The target was a bacterial addiction module antidote protein, with the sequence MSKKVKAAASWNMQERLYEDLRDPSYAAAYVNDALLEGDEVVFKTAVADVIRARGVGKVAEAAGINRVTIFKTLKPETRTSFTTYHSLLTACGIDFATRPMKPRPRSRSAHK

The starting antibody Fv, numbered sequentially along VH and along VL, was VH: EVQLVESGGGLIQPGGSLRLSCAASGLYLEIYHMSWVRQAPGKGLEWVSVLSSDGRTYYAGSVKGRFTISRDNSKNTLYLQMNSLRAEDTAVYYCARLSLFVGLDVWGQGTTVTVSS VL: DIQMTQSPSSLSASVGDRVTITCRASQSNFYILNWYQQKPGKAPKLLIYAADKLYSGVPSRFSGSGSGTDFTLTISSLQPEDFATYYCQQGPGLKGITFGPGTKVDIK

Predicted starting complex, target first:
Amino acid sequence: MSKKVKAAASWNMQERLYEDLRDPSYAAAYVNDALLEGDEVVFKTAVADVIRARGVGKVAEAAGINRVTIFKTLKPETRTSFTTYHSLLTACGIDFATRPMKPRPRSRSAHK
Amino acid sequence: EVQLVESGGGLIQPGGSLRLSCAASGLYLEIYHMSWVRQAPGKGLEWVSVLSSDGRTYYAGSVKGRFTISRDNSKNTLYLQMNSLRAEDTAVYYCARLSLFVGLDVWGQGTTVTVSS
Amino acid sequence: DIQMTQSPSSLSASVGDRVTITCRASQSNFYILNWYQQKPGKAPKLLIYAADKLYSGVPSRFSGSGSGTDFTLTISSLQPEDFATYYCQQGPGLKGITFGPGTKVDIK
Repeated sequence: MSKKVKAAASWNMQERLYEDLRDPSYAAAYVNDALLEGDEVVFKTAVADVIRARGVGKVAEAAGINRVTIFKTLKPETRTSFTTYHSLLTACGIDFATRPMKPRPRSRSAHK
Repeated sequence: EVQLVESGGGLIQPGGSLRLSCAASGLYLEIYHMSWVRQAPGKGLEWVSVLSSDGRTYYAGSVKGRFTISRDNSKNTLYLQMNSLRAEDTAVYYCARLSLFVGLDVWGQGTTVTVSS
Repeated sequence: DIQMTQSPSSLSASVGDRVTITCRASQSNFYILNWYQQKPGKAPKLLIYAADKLYSGVPSRFSGSGSGTDFTLTISSLQPEDFATYYCQQGPGLKGITFGPGTKVDIK
């Protein structure tokens, strides 16, 4: 009972997230937000959340990666190649794109 | 470093319109989700609107259809167009950066809107 | 719509006291519960995110706990600068953000 209650409580906080992540535009923004943090653990968490929302079985089939391997790949301590991230996100229907950095916005000048 | 500065508040009569601005410095506004949050005198915080980084807009029920959130990427500025203003819209209006992982982590100091006859 | 309540609505406490503030949501279909501090005339500041994680630069005397619909902010030893109003907030799903009504902490 206590283990089931603990697990259920954890996933209750995630139920709204998974509903939102089923929207492709939301999922892409979510992953981009994680990339902007610049921390691989944060990025892995975001990818794992999108995979869980879409369905681990569907992603495994589309990516050609078995379920156990997906689970291991997304652990914080596992080194994960770019190719693996690309395959997983592609299987989730998320494209990679880059854009040039814009210059840092200037403070208003006092030259007036 | 990272600053959000609101402007455009003032005294306006009921039924009037007002446009608020939020100028950002030290960050690239268009890559973040942005939000407006307001606070009526002596009252708590009330969420008003969100503009997602991909351009989707969301509104609180109390302002939907009257307020429009937008941004101008070339000016690095967020806007809130407020139409059909009511006395209950009287508040300090804050802009804030929204992180889906952390929350509303960067806030401006607010601009005051007073709606009275 | 998610409704948020906070308890107590206000409290008086002395420097050094342990302070506990609770937040209750009407349903548990959100994935972020945050706590903010606001002093008069100032913008809110983020203290706690994801129910129990300390935001950067926030003193370790602040802590958060809870799950489901019930959440707690604790100040282990109240300092003079901690007299403020505290808000919980659920979200931040892009589709909506809800704040609690606030808890005012005053000096005794």

All structures and effects on binding described here were predicted by computation, and none was measured.

## Step 1: VH Y28R/F101L

The combination VH Y28R/F101L was predicted to be deleterious. It exchanged an aromatic residue in CDR-H1 for a positively charged one and a ring in CDR-H3 for a branched aliphatic side chain. Neither the starting design nor the variant could be placed reliably on the target, so no contact could explain the result. The starting design remained the parent sequence.

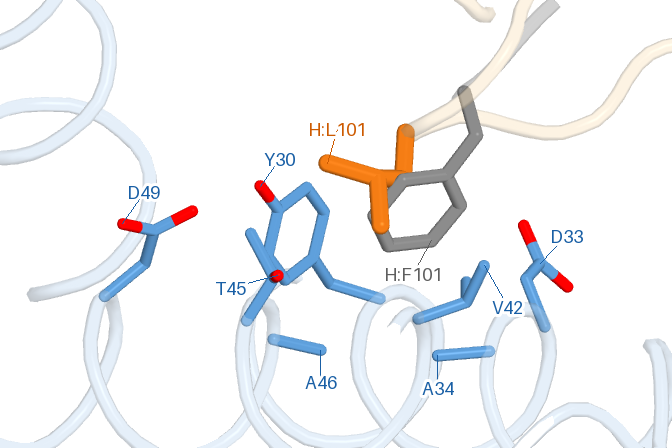
VH F101L is shown with target Y30, V42, T45 and A46, with the old side chain in gray, the new one in orange and target residues in blue. Dashes in these pictures mark polar contacts in a single prediction; a bond that most other predictions lack is treated as absent in the text.

## Step 2: VL Y31Q

Replacing a CDR-L1 tyrosine with glutamine, VL Y31Q, was predicted to be deleterious. Glutamine can form hydrogen bonds but lacks the broad packing surface of a ring. With the binding mode uncertain before and after, however, the loss could not be traced to an interaction. The tyrosine was retained.

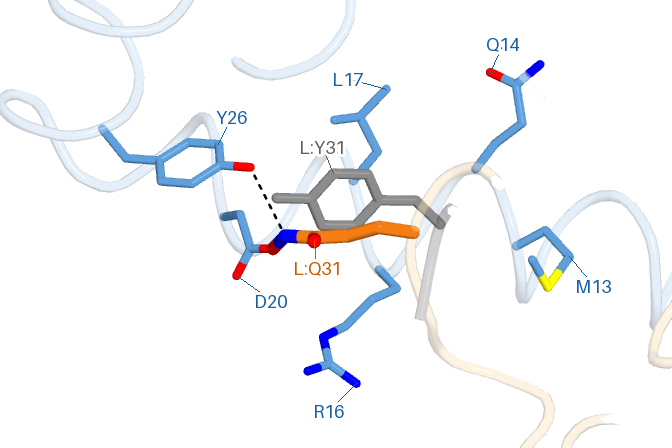
VL Y31Q is shown with target M13, R16, L17, D20 and Y26.

## Step 3: VL P92R

VL P92R, in CDR-L3, was predicted to be strongly beneficial. Whereas the proline-containing design had no well-defined position on the target, the arginine formed salt bridges with target E19 and D20. It also packed against target R16, despite their shared positive charge.

These neighbouring acidic residues lay on a helix and suited a long side chain whose guanidinium group could engage several oxygen atoms. That attraction probably outweighed the repulsion from target R16 and helped fix the orientation of the Fv. The variant became the parent sequence.

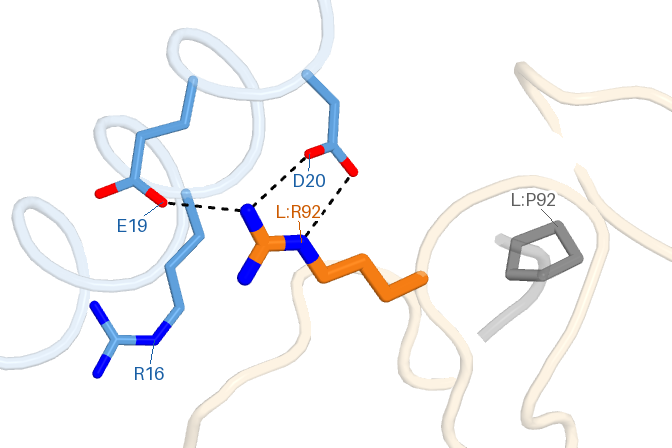
VL P92R is shown with target R16, E19 and D20, with the old binder superimposed on the new pose.

## Step 4: VH Y28L and VL R92Q

Together, VH Y28L and VL R92Q were predicted to be deleterious. In CDR-H1, leucine packed against target R99 and K102, as tyrosine had. The glutamine in CDR-L3, by contrast, only grazed target R16 and D20, and the salt bridges to target E19 and D20 disappeared. Loss of the charge was the likelier cause, although a contribution from the leucine could not be excluded. Neither change was kept.

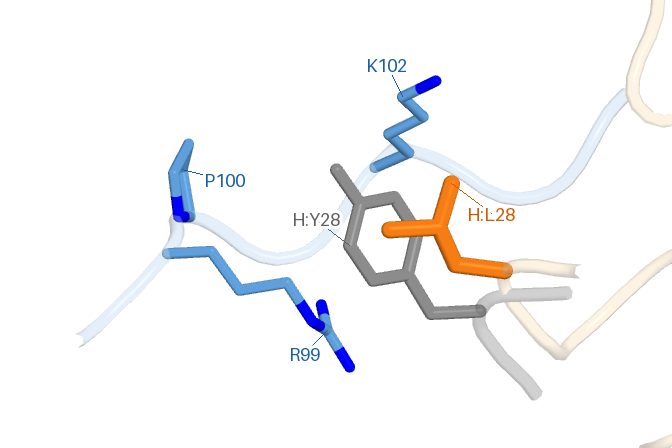
VH Y28L is shown with target R99, P100 and K102.

## Step 5: VH E30P and VL G93L

The prediction for VH E30P with VL G93L was deleterious. In the parent sequence, VH E30 in CDR-H1 formed salt bridges with target R99 and K102, while VL G93 in CDR-L3 lay lightly against target D20 and Y26. The variant no longer had a reliable binding mode.

Proline removed a complementary charge and restricted the backbone, while leucine added bulk immediately beside VL R92. Either could have disturbed the interface, and both were discarded.

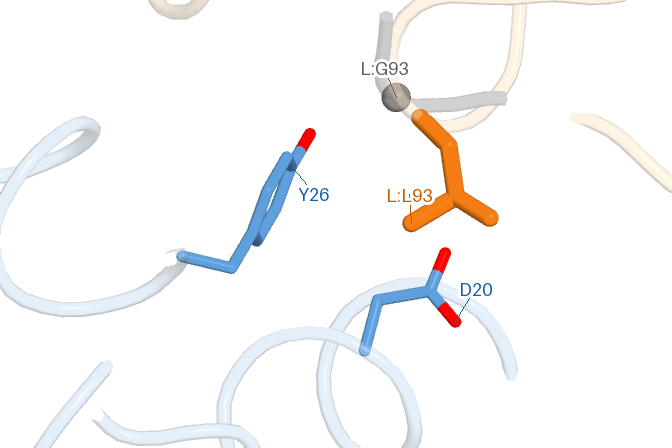
VL G93L is shown with target D20 and Y26.

## Step 6: VH F101L

Made alone in the parent sequence carrying VL R92, VH F101L was predicted to be beneficial. The phenylalanine had packed against target Y30, A34, V42, T45 and A46, a largely nonpolar helical surface. Leucine kept these contacts except that with A34. Elsewhere, VH R97 gained a salt bridge with target E37 and VL K53 packed against target T45, while VH E30 lost its salt bridge to target R99 and VL Y31 its packing on target M13.

The smaller, more flexible side chain may have let CDR-H3 settle more comfortably while still covering the patch. It was carried forward. Its earlier appearance in step 1, alongside another change and without a defined binding mode, had been a poor guide to its value.

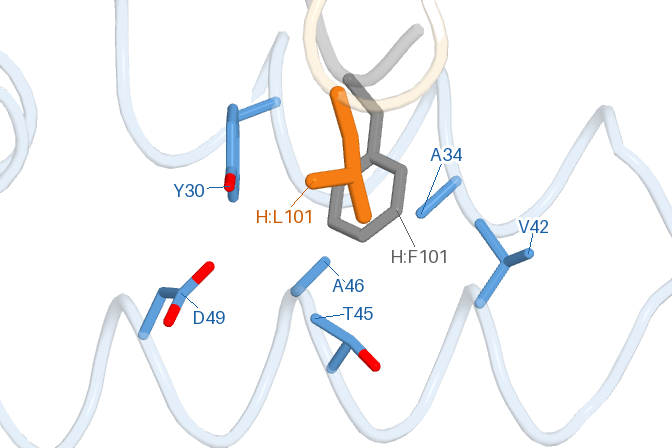
VH F101L is shown with target Y30, A34, V42, T45, A46 and D49.

## Step 7: VH Y32L/H33R

The adjacent CDR-H1 changes VH Y32L/H33R were predicted to be beneficial. At VH position 33, a hydrogen bond from histidine to target D33 became a salt bridge from arginine. At VH position 32, tyrosine's packing on target L36 gave way to slight contact between leucine and target D33 and L36. VH I31 also lost its packing on target L36, but VH Q3 and S25 now rested on target P105, and VH G26 formed a main-chain hydrogen bond with the backbone of target P103.

Arginine, which is more reliably charged than histidine, was a plausible match for the aspartate, but its effect was not isolated. Both changes entered the parent sequence.

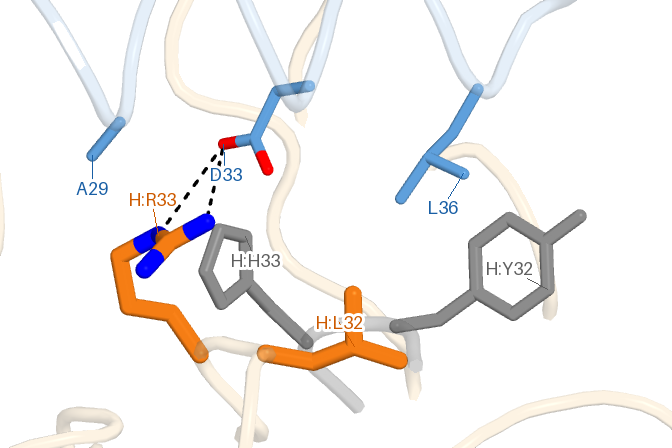
VH Y32L/H33R is shown with target A29, D33 and L36.

## Step 8: VH L32N

VH L32N was predicted to be neutral. Leucine had made only marginal contact with target D33 and L36, and asparagine merely brushed L36. VH L100 gained packing on target D33, while the contacts of VH Q3 with target P105 and VH G26 with target P103 were lost. Tolerance of both a nonpolar and a polar side chain suggested that this position contributed little directly. Leucine stayed in place.

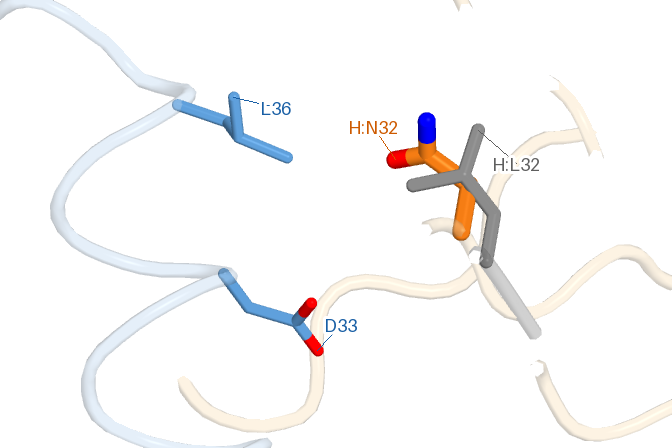
VH L32N is shown with target D33 and L36.

## Step 9: VH L101F and VL F30Y

Pairing VH L101F with VL F30Y was predicted to be strongly deleterious. The restored phenylalanine regained contact with target A34 and kept the rest of the nonpolar patch. In CDR-L1, VL F30 had skimmed target M13 and R16, whereas tyrosine skimmed only R16. VH S99 gained packing on target D33 and VL R92 moved away from the like charge of target R16, but VH Q3 and G26 lost their contacts with target P105 and P103.

The direction agreed with the preference for leucine in step 6, although the contacts did not explain the size of the loss and the tyrosine may have contributed. The parent sequence was unchanged.

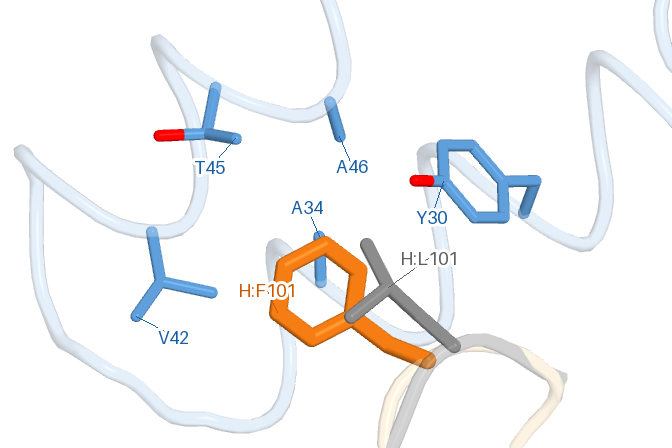
VH L101F is shown with target Y30, A34, V42, T45 and A46.

## Step 10: VL S28G

A neutral effect was predicted for VL S28G, in CDR-L1. The serine had formed a hydrogen bond to target R16 through its backbone, whereas glycine made no persistent contact with the target. That bond therefore appeared dispensable. The change was not adopted at this step.

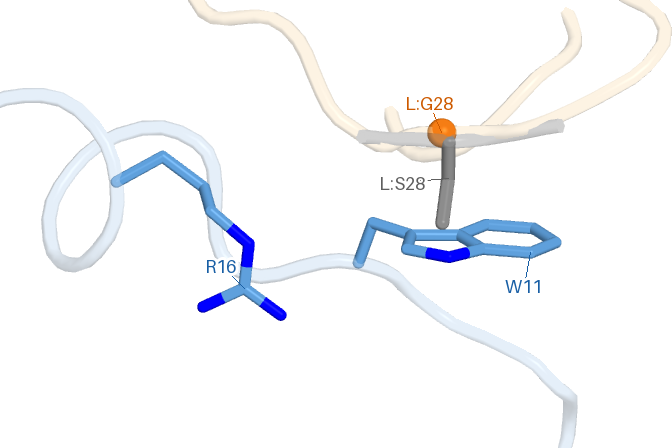
VL S28G is shown with target W11 and R16.

## Step 11: VH G26S/D105E

VH G26S/D105E was predicted to be strongly deleterious. In CDR-H1, serine lost the main-chain hydrogen bond that glycine had made to target P103 and only grazed target K102 and R104. In CDR-H3, glutamate remained close to target E37, preserving the like-charge pairing of the aspartate. VH Q3 and S25 lost their packing on target P105, and VH V102 on target E37, although VH Y28 and I31 gained packing on target M101 and L36, respectively.

The longer acidic side chain may have aggravated the repulsion, but its effect could not be separated from the rearrangement around CDR-H1. Neither change was retained.

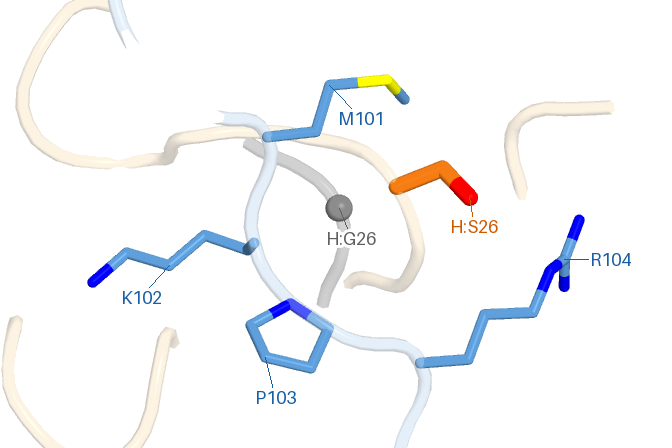
VH G26S is shown with target M101, K102, P103 and R104.

## Step 12: VH D105S and VL S28G

The combination of VH D105S and VL S28G was predicted to be beneficial. Serine replaced the negative charge beside target E37 with a hydroxyl group that hydrogen-bonded to it. Nearby, VH R97 gained hydrogen bonds to the backbone of target D33 and L36, and VH I31 packed on target L36 again. The glycine in VL once more had no lasting contact with target R16.

Because VL S28G alone had been neutral in the same parent sequence, the gain most likely came from VH D105S, which turned a repulsion into an attraction. Both changes were carried forward.

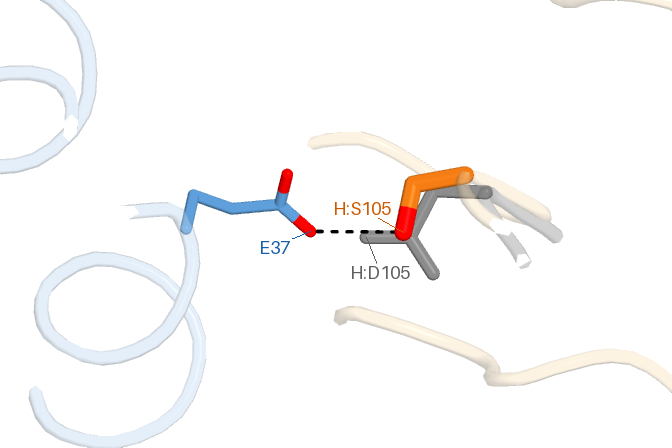
VH D105S is shown with target E37.

## Step 13: VL Y55L

In CDR-L2, VL Y55L was predicted to be neutral. The tyrosine's hydrogen bond to target E37 was lost, and leucine formed no stable contact in its place. VL N29 gained packing on target R16, while VL Y31 lost packing on target M13. Target E37 may already have been adequately served by VH R97 and S105. The parent sequence kept its tyrosine.

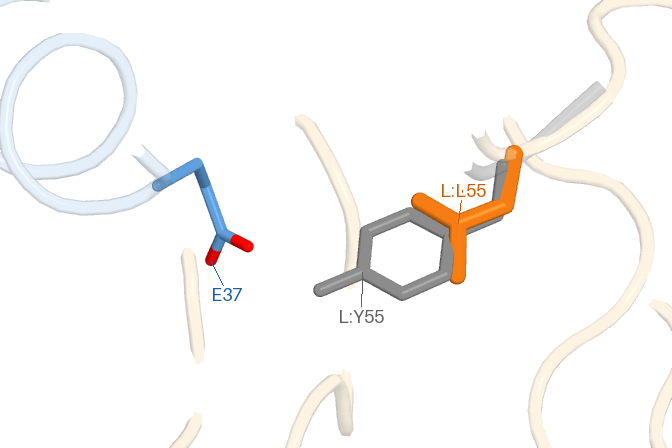
VL Y55L is shown with target E37.

## Step 14: VH R97F and VL A51Y

VH R97F combined with VL A51Y was predicted to be deleterious. The CDR-H3 arginine had formed a salt bridge with target E37, packed against target L36 and E37, and hydrogen-bonded to the backbone of target D33 and L36. Phenylalanine only packed on target D33, and VH I31 lost its packing on target L36 and R99.

In CDR-L2, where alanine had scarcely reached target M13, tyrosine packed against it and hydrogen-bonded to target S10. VL F30 also gained packing on target M13. These additions apparently could not compensate for the arginine's polar network, and the pair was rejected.

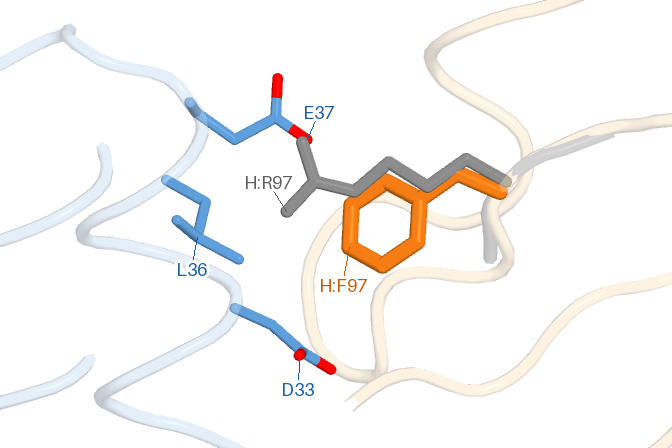
VH R97F is shown with target D33, L36 and E37.

## Step 15: VH G26L

The effect of VH G26L was predicted to be neutral. In this parent sequence, glycine only lightly contacted target K102 and P103, whereas leucine packed against target M101 and R104. Extra packing on this possibly mobile loop thus brought no evident gain. The tolerance of leucine also argued against a strict need for glycine as the explanation for step 11. The change was not kept.

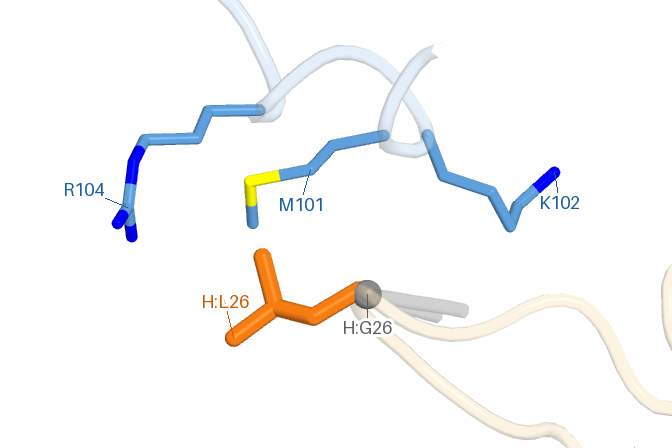
VH G26L is shown with target M101, K102 and R104.

## Step 16: VH L101T and VL R92K

VH L101T together with VL R92K was predicted to be deleterious. Threonine packed on target Y30 and A34 and hydrogen-bonded to the backbone of A34, but gave up leucine's contacts with target V42, T45 and A46. Lysine only grazed target D20, losing arginine's salt bridges and its packing on target R16. VH R97 lost its contacts with target L36, and VL N29 its hydrogen bond to target R16, while VH L100 gained packing on target D33 and VL G28 a backbone hydrogen bond to target R16.

Threonine seemed too short and polar for the patch, and positive charge alone did not reproduce arginine's contacts. Their separate costs remained unknown, and neither was adopted.

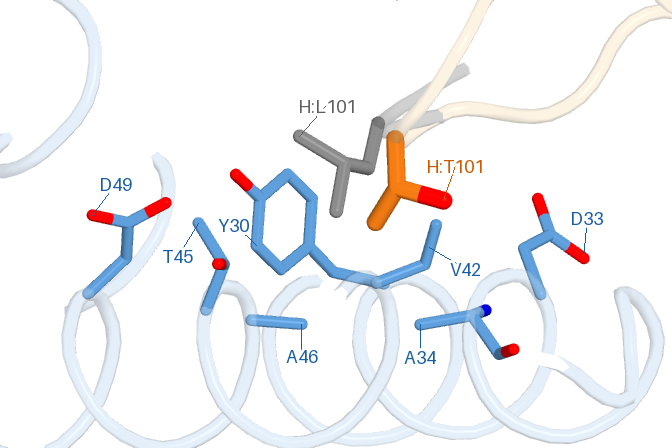
VH L101T is shown with target Y30, A34, V42, T45 and A46.

## The final design and the target's preferences

The best design came from step 12 and carried VH Y32L/H33R/F101L/D105S and VL S28G/P92R. It had a confidently modelled interface and was predicted to be a large improvement over the start. Its sequence was VH: EVQLVESGGGLIQPGGSLRLSCAASGLYLEILRMSWVRQAPGKGLEWVSVLSSDGRTYYAGSVKGRFTISRDNSKNTLYLQMNSLRAEDTAVYYCARLSLLVGLSVWGQGTTVTVSS VL: DIQMTQSPSSLSASVGDRVTITCRASQGNFYILNWYQQKPGKAPKLLIYAADKLYSGVPSRFSGSGSGTDFTLTISSLQPEDFATYYCQQGRGLKGITFGPGTKVDIK

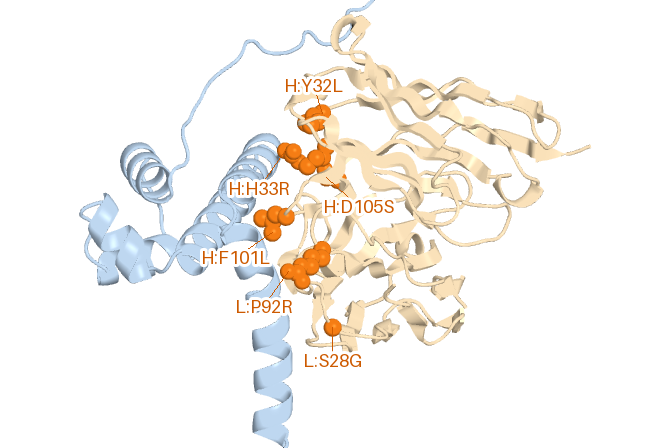
The whole final complex is shown with the target in pale blue, the binder in pale orange and the side chains that differ from the start as orange spheres.

Above all, the predictions favored arginine opposite the target's acidic helical residues: VL R92 at E19 and D20, VH R97 at E37 and the adjacent backbone, and, less directly tested, VH R33 at D33. Beside target E37, they favored a small uncharged hydrogen-bond donor at VH position 105. The nonpolar patch of target Y30, V42, T45 and A46 was best served by leucine at VH position 101. In the final model, VH L100 added packing on target Y26, A29 and Y30, VH L27 and I31 covered target L36, and VL Y31 lay against target M13, R16 and L17 while hydrogen-bonding to D20 and Y26.

The predictions disfavored an acidic side chain near target E37 and a ring at VH position 101. Designs with threonine at that position, or without arginine at VL 92 or VH 97, also fared worse, although those substitutions were tested only in pairs. The changes tried singly at VH 26 and 32 and VL 28 and 55 made little predicted difference, suggesting that charge complementarity and a well-fitted aliphatic side chain mattered more than additional peripheral contacts.